# Fitting a helical minibinder to an HPr family protein

The site poses a problem of mixed chemistry: exposed leucines lie among threonines, a histidine and charges of both signs. A binder has to cover the greasy side chains without stranding the polar groups beside them. The target is an HPr family phosphocarrier protein from Nocardioides, and the binder has 84 residues.

Target sequence: MTPKRSALGEPEPEPDEPGPSDQGGSASPTHASVTLTLINPTGLHARPAAQLATALGQLDAEVVVAANGRTADGASSLELLTLGTEQGSEITVSASGPDAQRAVDTARTLVEDGFGELEQDQPAT

Starting binder: MTRKELKELIKETWEAIKENDEESNEEISKKMIELLEYIEENADNFPKWKRYGKPLIEQVKEQIKLPNFREDMIEMLEIMMKEA

Predicted starting complex, target first:
Amino acid sequence: MTPKRSALGEPEPEPDEPGPSDQGGSASPTHASVTLTLINPTGLHARPAAQLATALGQLDAEVVVAANGRTADGASSLELLTLGTEQGSEITVSASGPDAQRAVDTARTLVEDGFGELEQDQPAT
Amino acid sequence: MTRKELKELIKETWEAIKENDEESNEEISKKMIELLEYIEENADNFPKWKRYGKPLIEQVKEQIKLPNFREDMIEMLEIMMKEA
Repeated sequence: MTPKRSALGEPEPEPDEPGPSDQGGSASPTHASVTLTLINPTGLHARPAAQLATALGQLDAEVVVAANGRTADGASSLELLTLGTEQGSEITVSASGPDAQRAVDTARTLVEDGFGELEQDQPAT
Repeated sequence: MTRKELKELIKETWEAIKENDEESNEEISKKMIELLEYIEENADNFPKWKRYGKPLIEQVKEQIKLPNFREDMIEMLEIMMKEA
């Protein structure tokens, strides 16, 4: 019916091995990574952490966010909070799975939008 | 402590902060830190909650000076209620 997402066996990081014999197929990457700099005043505190975790948790990808020598499950608001980031902190978003690139793109968009905390020229106030 | 007690403790703190919009950030932070210390001290049967105590206390202390601290603490409590 509507199967829940659950772990396939837990594949640990295996290096991709050589064998470049099937060039030409265009396929979404199953691994993606990006390093981003937080530009919003509060970094990944409660509201930004919730926004990020909600967006990433909807995707079919395992996402890890790293900062300050710590790592967090990108779909866990609580773990993101524990990273201890602030404005200007760098985070590295690493994703694996069918939505890996989408996860990285989603994180980039939220970070570049400052999680909606940036002062912007808004239409008349 | 039981899961029900954990949820109730978080909810009581959330209600207390939401019902008093005249508290200073310092008063709010004291409530947050007391909650988090209590969980850390009493949540031996919830290993993740015991592990989160210190980082979350540090986050509260770092955020006191930022705008919207009260709203941020309310959101943190809502995250905690959802995770409990």

All structures and outcomes here are computed, with each design judged by its modelled interface and none by experiment.

At the start, the binder's third helix lies across target Leu78, Leu81 and Thr82 and reaches His45. Its fourth helix meets target His45, Ala46, Arg47, Ser77 and Leu78. Each design is compared with its parent, the best design up to that point.

## Design 1: phenylalanine at 52, lysine at 55

With phenylalanine in place of Tyr52 and lysine in place of Pro55, both in the third helix, predicted binding is unchanged. The ring keeps target Leu78 and Thr82 but loses Glu79. The lysine still rests on target Thr82, while bringing a like charge near Arg70. Binder Gln63 and Asp72 gain hydrogen bonds, which may offset these costs.

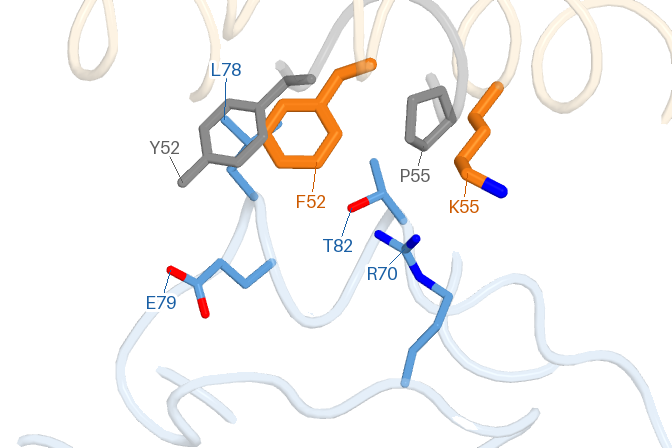
Phenylalanine in place of Tyr52 and lysine in place of Pro55 near target Arg70, Leu78, Glu79 and Thr82, with old side chains gray, new ones orange and target residues blue. Only one of the repeated predictions is pictured each time, with dashes for its possible hydrogen bonds; the text counts only contacts that most of the models share.

## Design 2: arginine at 83

Arginine in place of Glu83 comes out behind in the prediction. The glutamate, at the end of the fourth helix, lies against target Leu78. The arginine cannot be placed reliably, so the cause is uncertain, though its length or positive charge may suit this edge poorly.

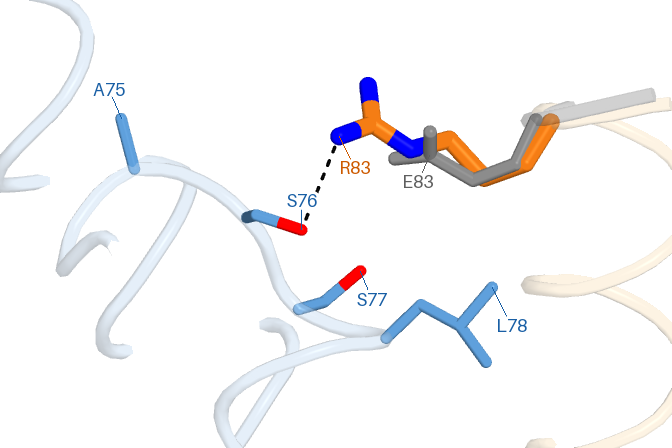
Arginine in place of Glu83, beside target Ser76, Ser77 and Leu78.

## Design 3: alanine at 29

Alanine in place of Ser29 leaves predicted binding where it was. This position in the second helix makes no lasting contact with the target as either residue.

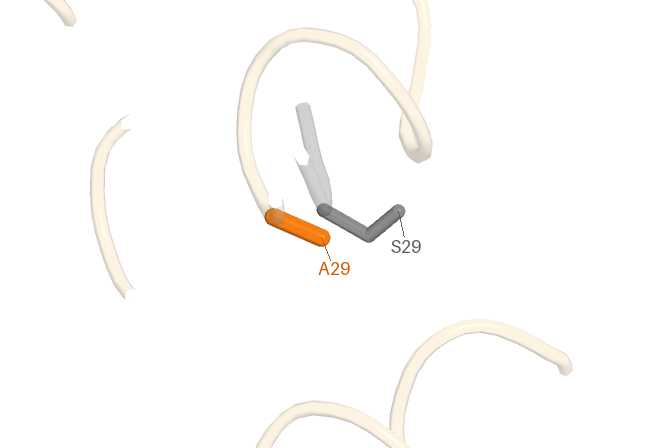
Alanine in place of Ser29, with no target residue close enough to draw.

## Design 4: asparagine at 55, isoleucine at 66

Asparagine in place of Pro55, with isoleucine in place of Leu66, comes out level in the prediction. Position 55 stays on target Thr82, while loop position 66 shifts from target Thr42 to His45. Binder Gln59 and Gln63 gain hydrogen bonds, but binder Leu56 loses target Leu81, suggesting an even trade.

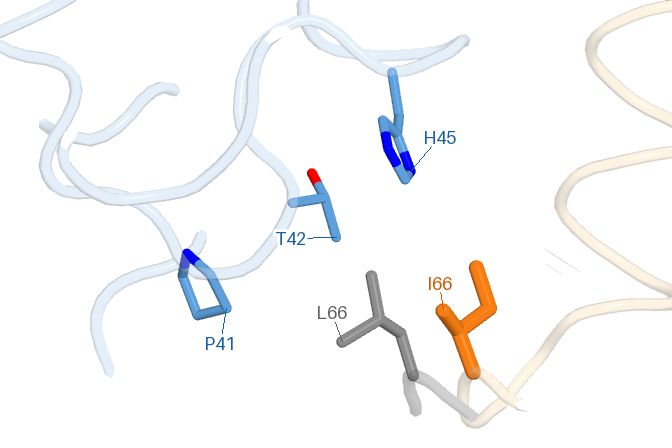
Isoleucine in place of Leu66, near target Pro41, Thr42 and His45.

## Design 5: aspartate at 55

Predicted binding is unchanged with aspartate in place of Pro55. The aspartate keeps the contact with target Thr82 and forms a salt bridge to Arg70, while binder Asp72 stops packing against target His45. An exposed ion pair often earns little, because both partners give up water to make it.

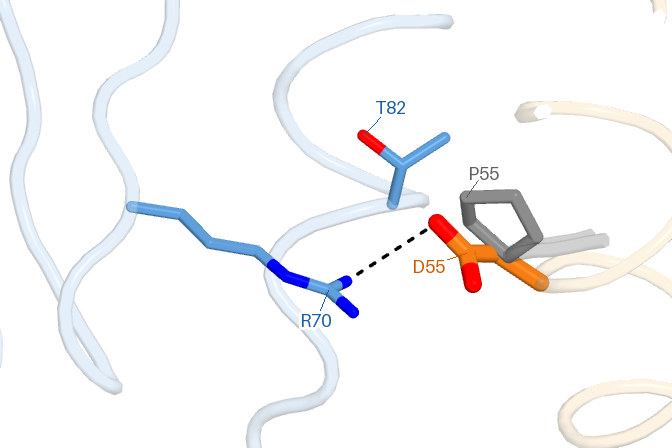
Aspartate in place of Pro55, with target Arg70 and Thr82.

## Design 6: asparagine at 83

Asparagine in place of Glu83 is expected to bind about as well as the parent. It preserves the contact with target Leu78, and binder Met76 now reaches target Leu81. The negative charge at 83 therefore appears dispensable.

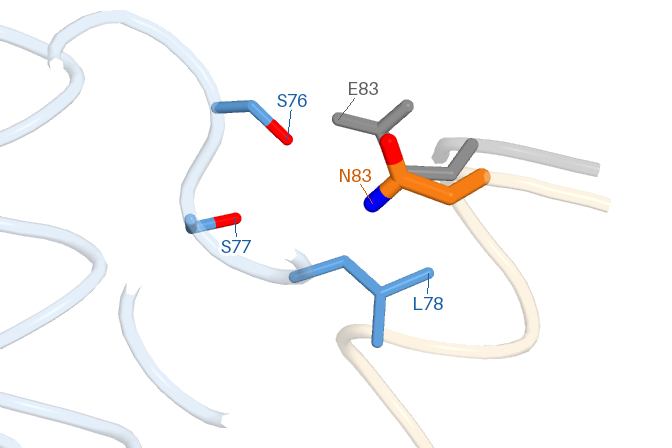
Asparagine in place of Glu83, next to target Ser76, Ser77 and Leu78.

## Design 7: leucine at 59

Leucine in place of Gln59 makes no real difference to predicted binding. This third-helix position leaves target His45 for Leu81, a natural partner for a nonpolar side chain. Binder Lys48 gains a salt bridge to target Glu79, and binder Asp72 loses its packing on His45. The contacts seem redistributed without net gain.

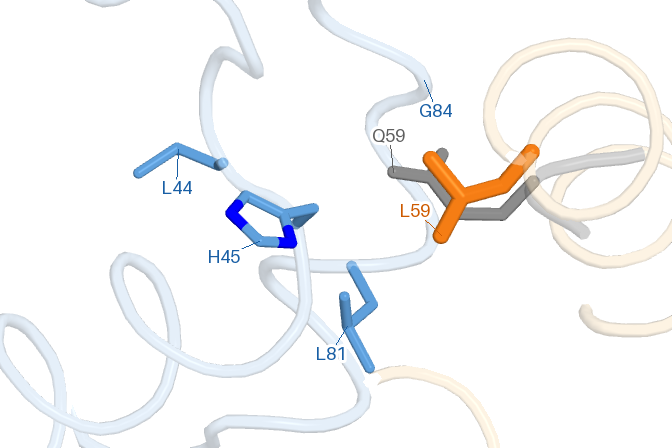
Leucine in place of Gln59, among target Leu44, His45, Leu81 and Gly84.

## Design 8: lysine at 83

Lysine in place of Glu83 is expected to give a weaker binder. The glutamate's contact with target Leu78 gives way to an uncertain placement. Since asparagine is tolerated and arginine is not, the likely problem is adding a long, positive side chain.

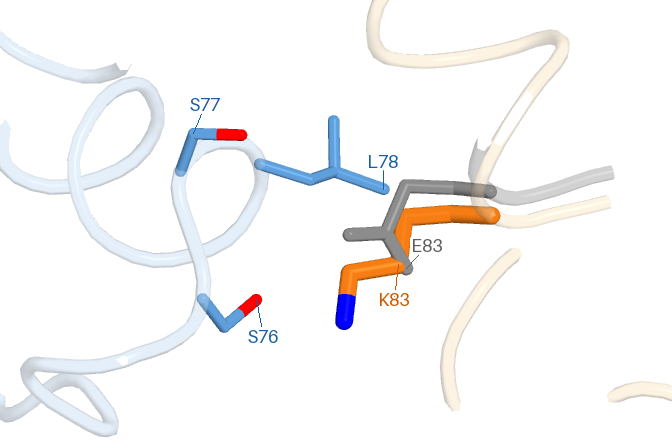
Lysine in place of Glu83, by target Ser76, Ser77 and Leu78.

## Design 9: asparagine at 52, alanine at 56

With asparagine in place of Tyr52 and alanine in place of Leu56, predicted binding is sharply reduced. In the parent, these third-helix residues together cover target Leu78, Glu79, Leu81 and Thr82. The variant has no dependable pose. Shrinking both probably strips the leucines of their nonpolar cover, though neither change can be blamed separately.

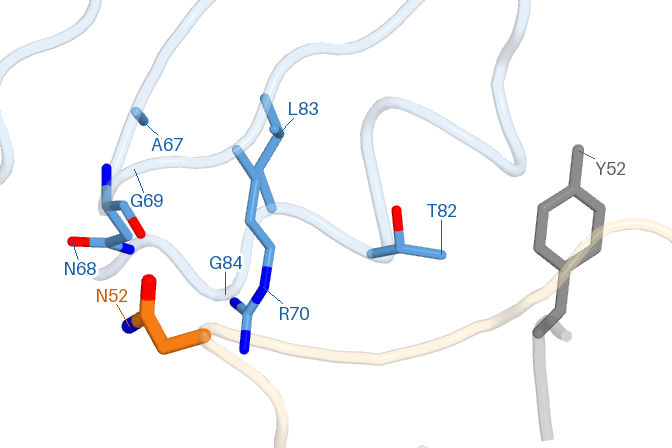
Asparagine in place of Tyr52, laid onto the earlier design's pose near target Arg70, Thr82 and Gly84.

## Design 10: arginine at 80

Arginine in place of Met80 comes out far behind in the prediction. This fourth-helix methionine only grazes target Leu78, and the arginine has no reliable placement, so direct contacts explain little. A charge here may disturb the binder's own core or sit badly beside the target's leucine.

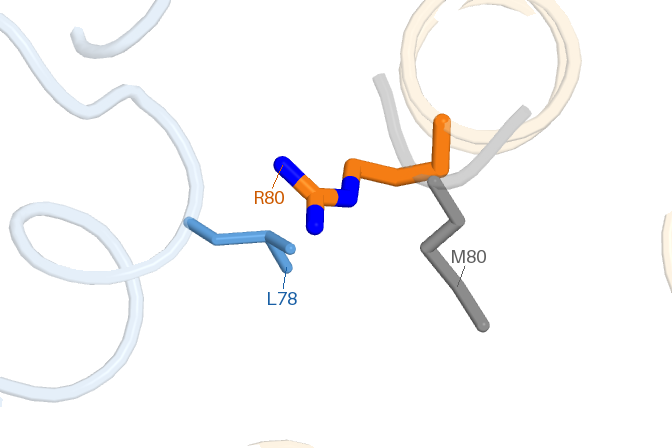
Arginine in place of Met80, laid onto the earlier design's pose beside target Leu78.

## Design 11: alanine at 9, histidine at 72

Predicted binding holds steady with alanine in place of Leu9 and histidine in place of Asp72. Position 9, in the first helix, stays clear of the target. Like the aspartate, the new histidine in the fourth helix lies against target His45 and hydrogen-bonds to it, now through its own backbone. The carboxylate does not seem essential.

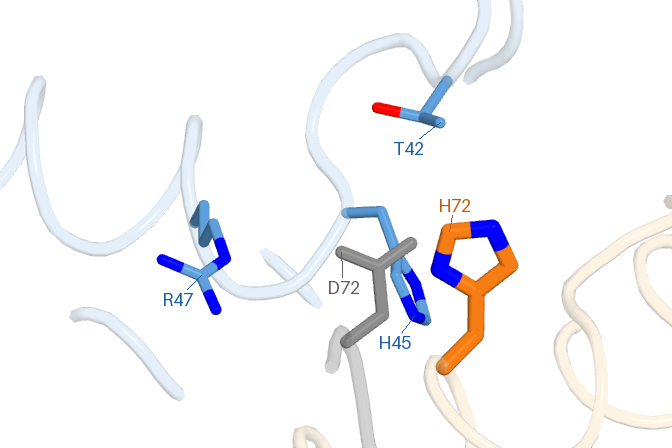
Histidine in place of Asp72, with target Thr42, His45 and Arg47.

## Design 12: lysine at 66

Lysine in place of Leu66 comes out even with the parent in the prediction. The leucine rests on target Thr42, whereas the lysine just brushes Pro41, Thr42 and Glu86, forming no salt bridge. Close packing from this loop position appears to matter little.

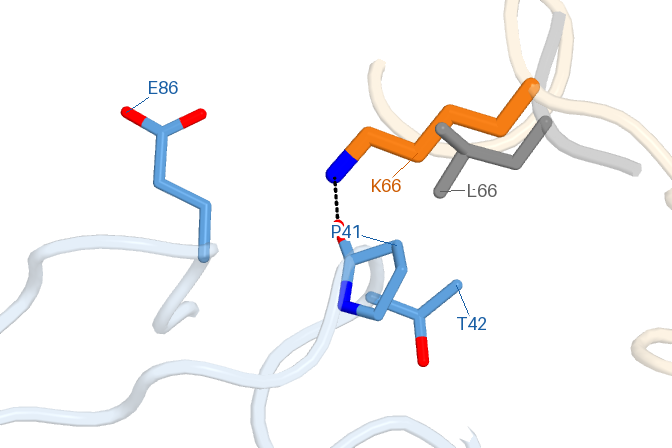
Lysine in place of Leu66, near target Pro41, Thr42 and Glu86.

## Design 13: leucine at 55, alanine at 66

Leucine in place of Pro55, together with alanine in place of Leu66, comes out far ahead in the prediction. The leucine keeps target Thr82, and the alanine scarcely reaches Thr42. Binder Asp72 gains packing on target Ala46 and a hydrogen bond to the Arg47 backbone.

Leucine suits a helix better than proline and offers more nonpolar surface. Lysine, asparagine and aspartate also remove the proline without a predicted gain, so its removal alone is probably insufficient. The smaller residue at 66 may also let the binder settle closer. The credit belongs to the pair, and both changes pass into the new parent.

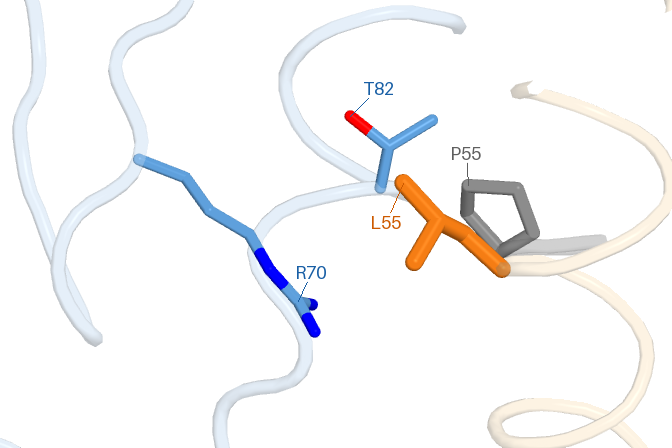
Leucine in place of Pro55, with target Arg70 and Thr82.

## Design 14: leucine at 75

Predicted binding is improved by leucine in place of Glu75. In the parent, this fourth-helix glutamate touches target Ala46. The leucine covers both Ala46 and Arg47, and binder Tyr52 regains target Glu79. An alanine and the hydrocarbon stem of an arginine plausibly favor a nonpolar neighbor, despite the charge at the arginine's tip. This change is carried forward.

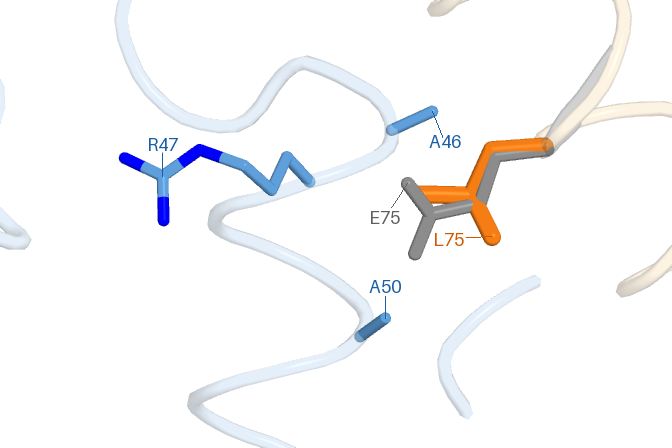
Leucine in place of Glu75, facing target Ala46, Arg47 and Ala50.

## Design 15: arginine at 52

Arginine in place of Tyr52 reduces predicted binding. The tyrosine spans target Leu78, Glu79 and Thr82, but the arginine keeps only Leu78 and makes no salt bridge to Glu79. New contacts from binder Gln59 and Met76 to target Leu81 do not make up the loss. With phenylalanine tolerated in design 1, a broad aromatic face seems to be what matters.

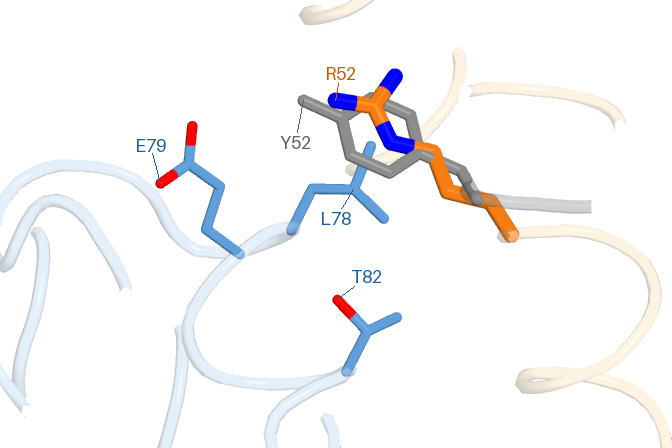
Arginine in place of Tyr52, against target Leu78, Glu79 and Thr82.

## Design 16: valine at 17, glycine at 63

Valine in place of Ile17, combined with glycine in place of Gln63, is expected to make a weaker binder. Position 17, in the first helix, remains away from the target, and position 63 only skims target His45 before and after. The contacts do not explain the loss. Glycine may loosen the third helix, or valine may pack less well within the binder.

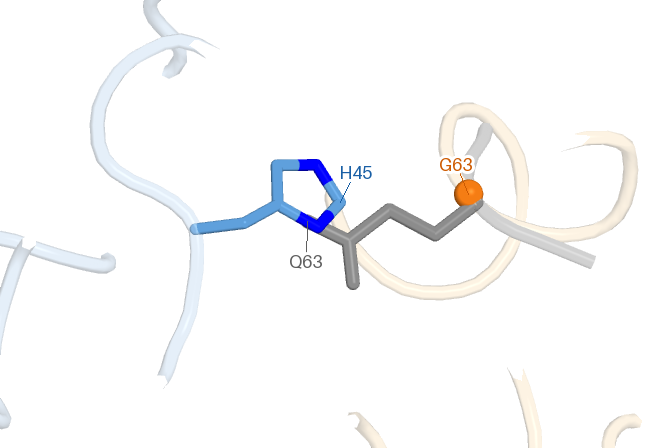
Glycine in place of Gln63, near target His45.

## Design 17: arginine at 59

Arginine in place of Gln59 is expected to give a stronger binder. In the parent, the glutamine makes only glancing contact with target Leu81 and Gly84. The arginine lies along target His45 and hydrogen-bonds to the backbones of Thr42 and Thr85, while binder Gln63 gains packing on Thr42. Its reach and multiple donors probably let it bridge the two target loops, which leucine cannot do. This change is kept.

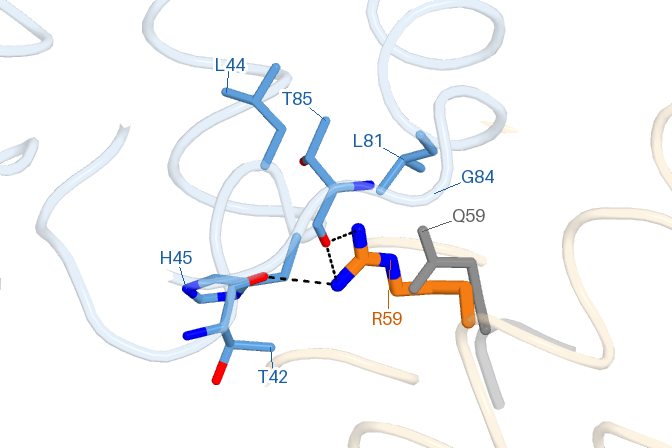
Arginine in place of Gln59, among target Thr42, Leu44, His45, Leu81, Gly84 and Thr85.

## The final design

Design 17 is the best overall, far ahead of the start in the prediction and with a confidently modelled interface. It carries leucine in place of Pro55, arginine in place of Gln59, alanine in place of Leu66 and leucine in place of Glu75.

Final binder: MTRKELKELIKETWEAIKENDEESNEEISKKMIELLEYIEENADNFPKWKRYGKLLIERVKEQIKAPNFREDMILMLEIMMKEA

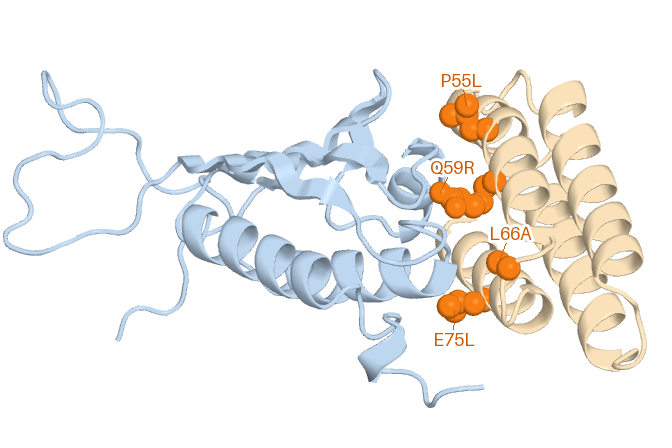
The final complex, with the target pale blue, the binder pale orange and side chains that differ from the start as orange spheres.

## What this target wants

The predictions favor nonpolar cover over target Leu78, Leu81 and Thr82. Binder Trp49, Tyr52, Leu55, Leu56, Met76 and Ile79 supply it, although Trp49, Met76 and Ile79 are never varied here. Position 52 does best with an aromatic ring, and leucine at 55 is favored in combination with alanine at 66. Leucine at 75 suits target Ala46 and Arg47.

Around target His45, the predictions favor hydrogen bonds to the target's backbone. Binder Arg59 reaches Thr42 and Thr85, while binder Asp72 reaches Ala46 and Arg47, though histidine is tolerated at 72 in the starting design.

They disfavor shrinking binder positions 52 and 56 together, arginine at 52 or 80, lysine or arginine at 83, and glycine at 63 paired with valine at 17. Charge matching alone offers little: the designs that add a salt bridge to target Arg70 or Glu79 show no predicted gain.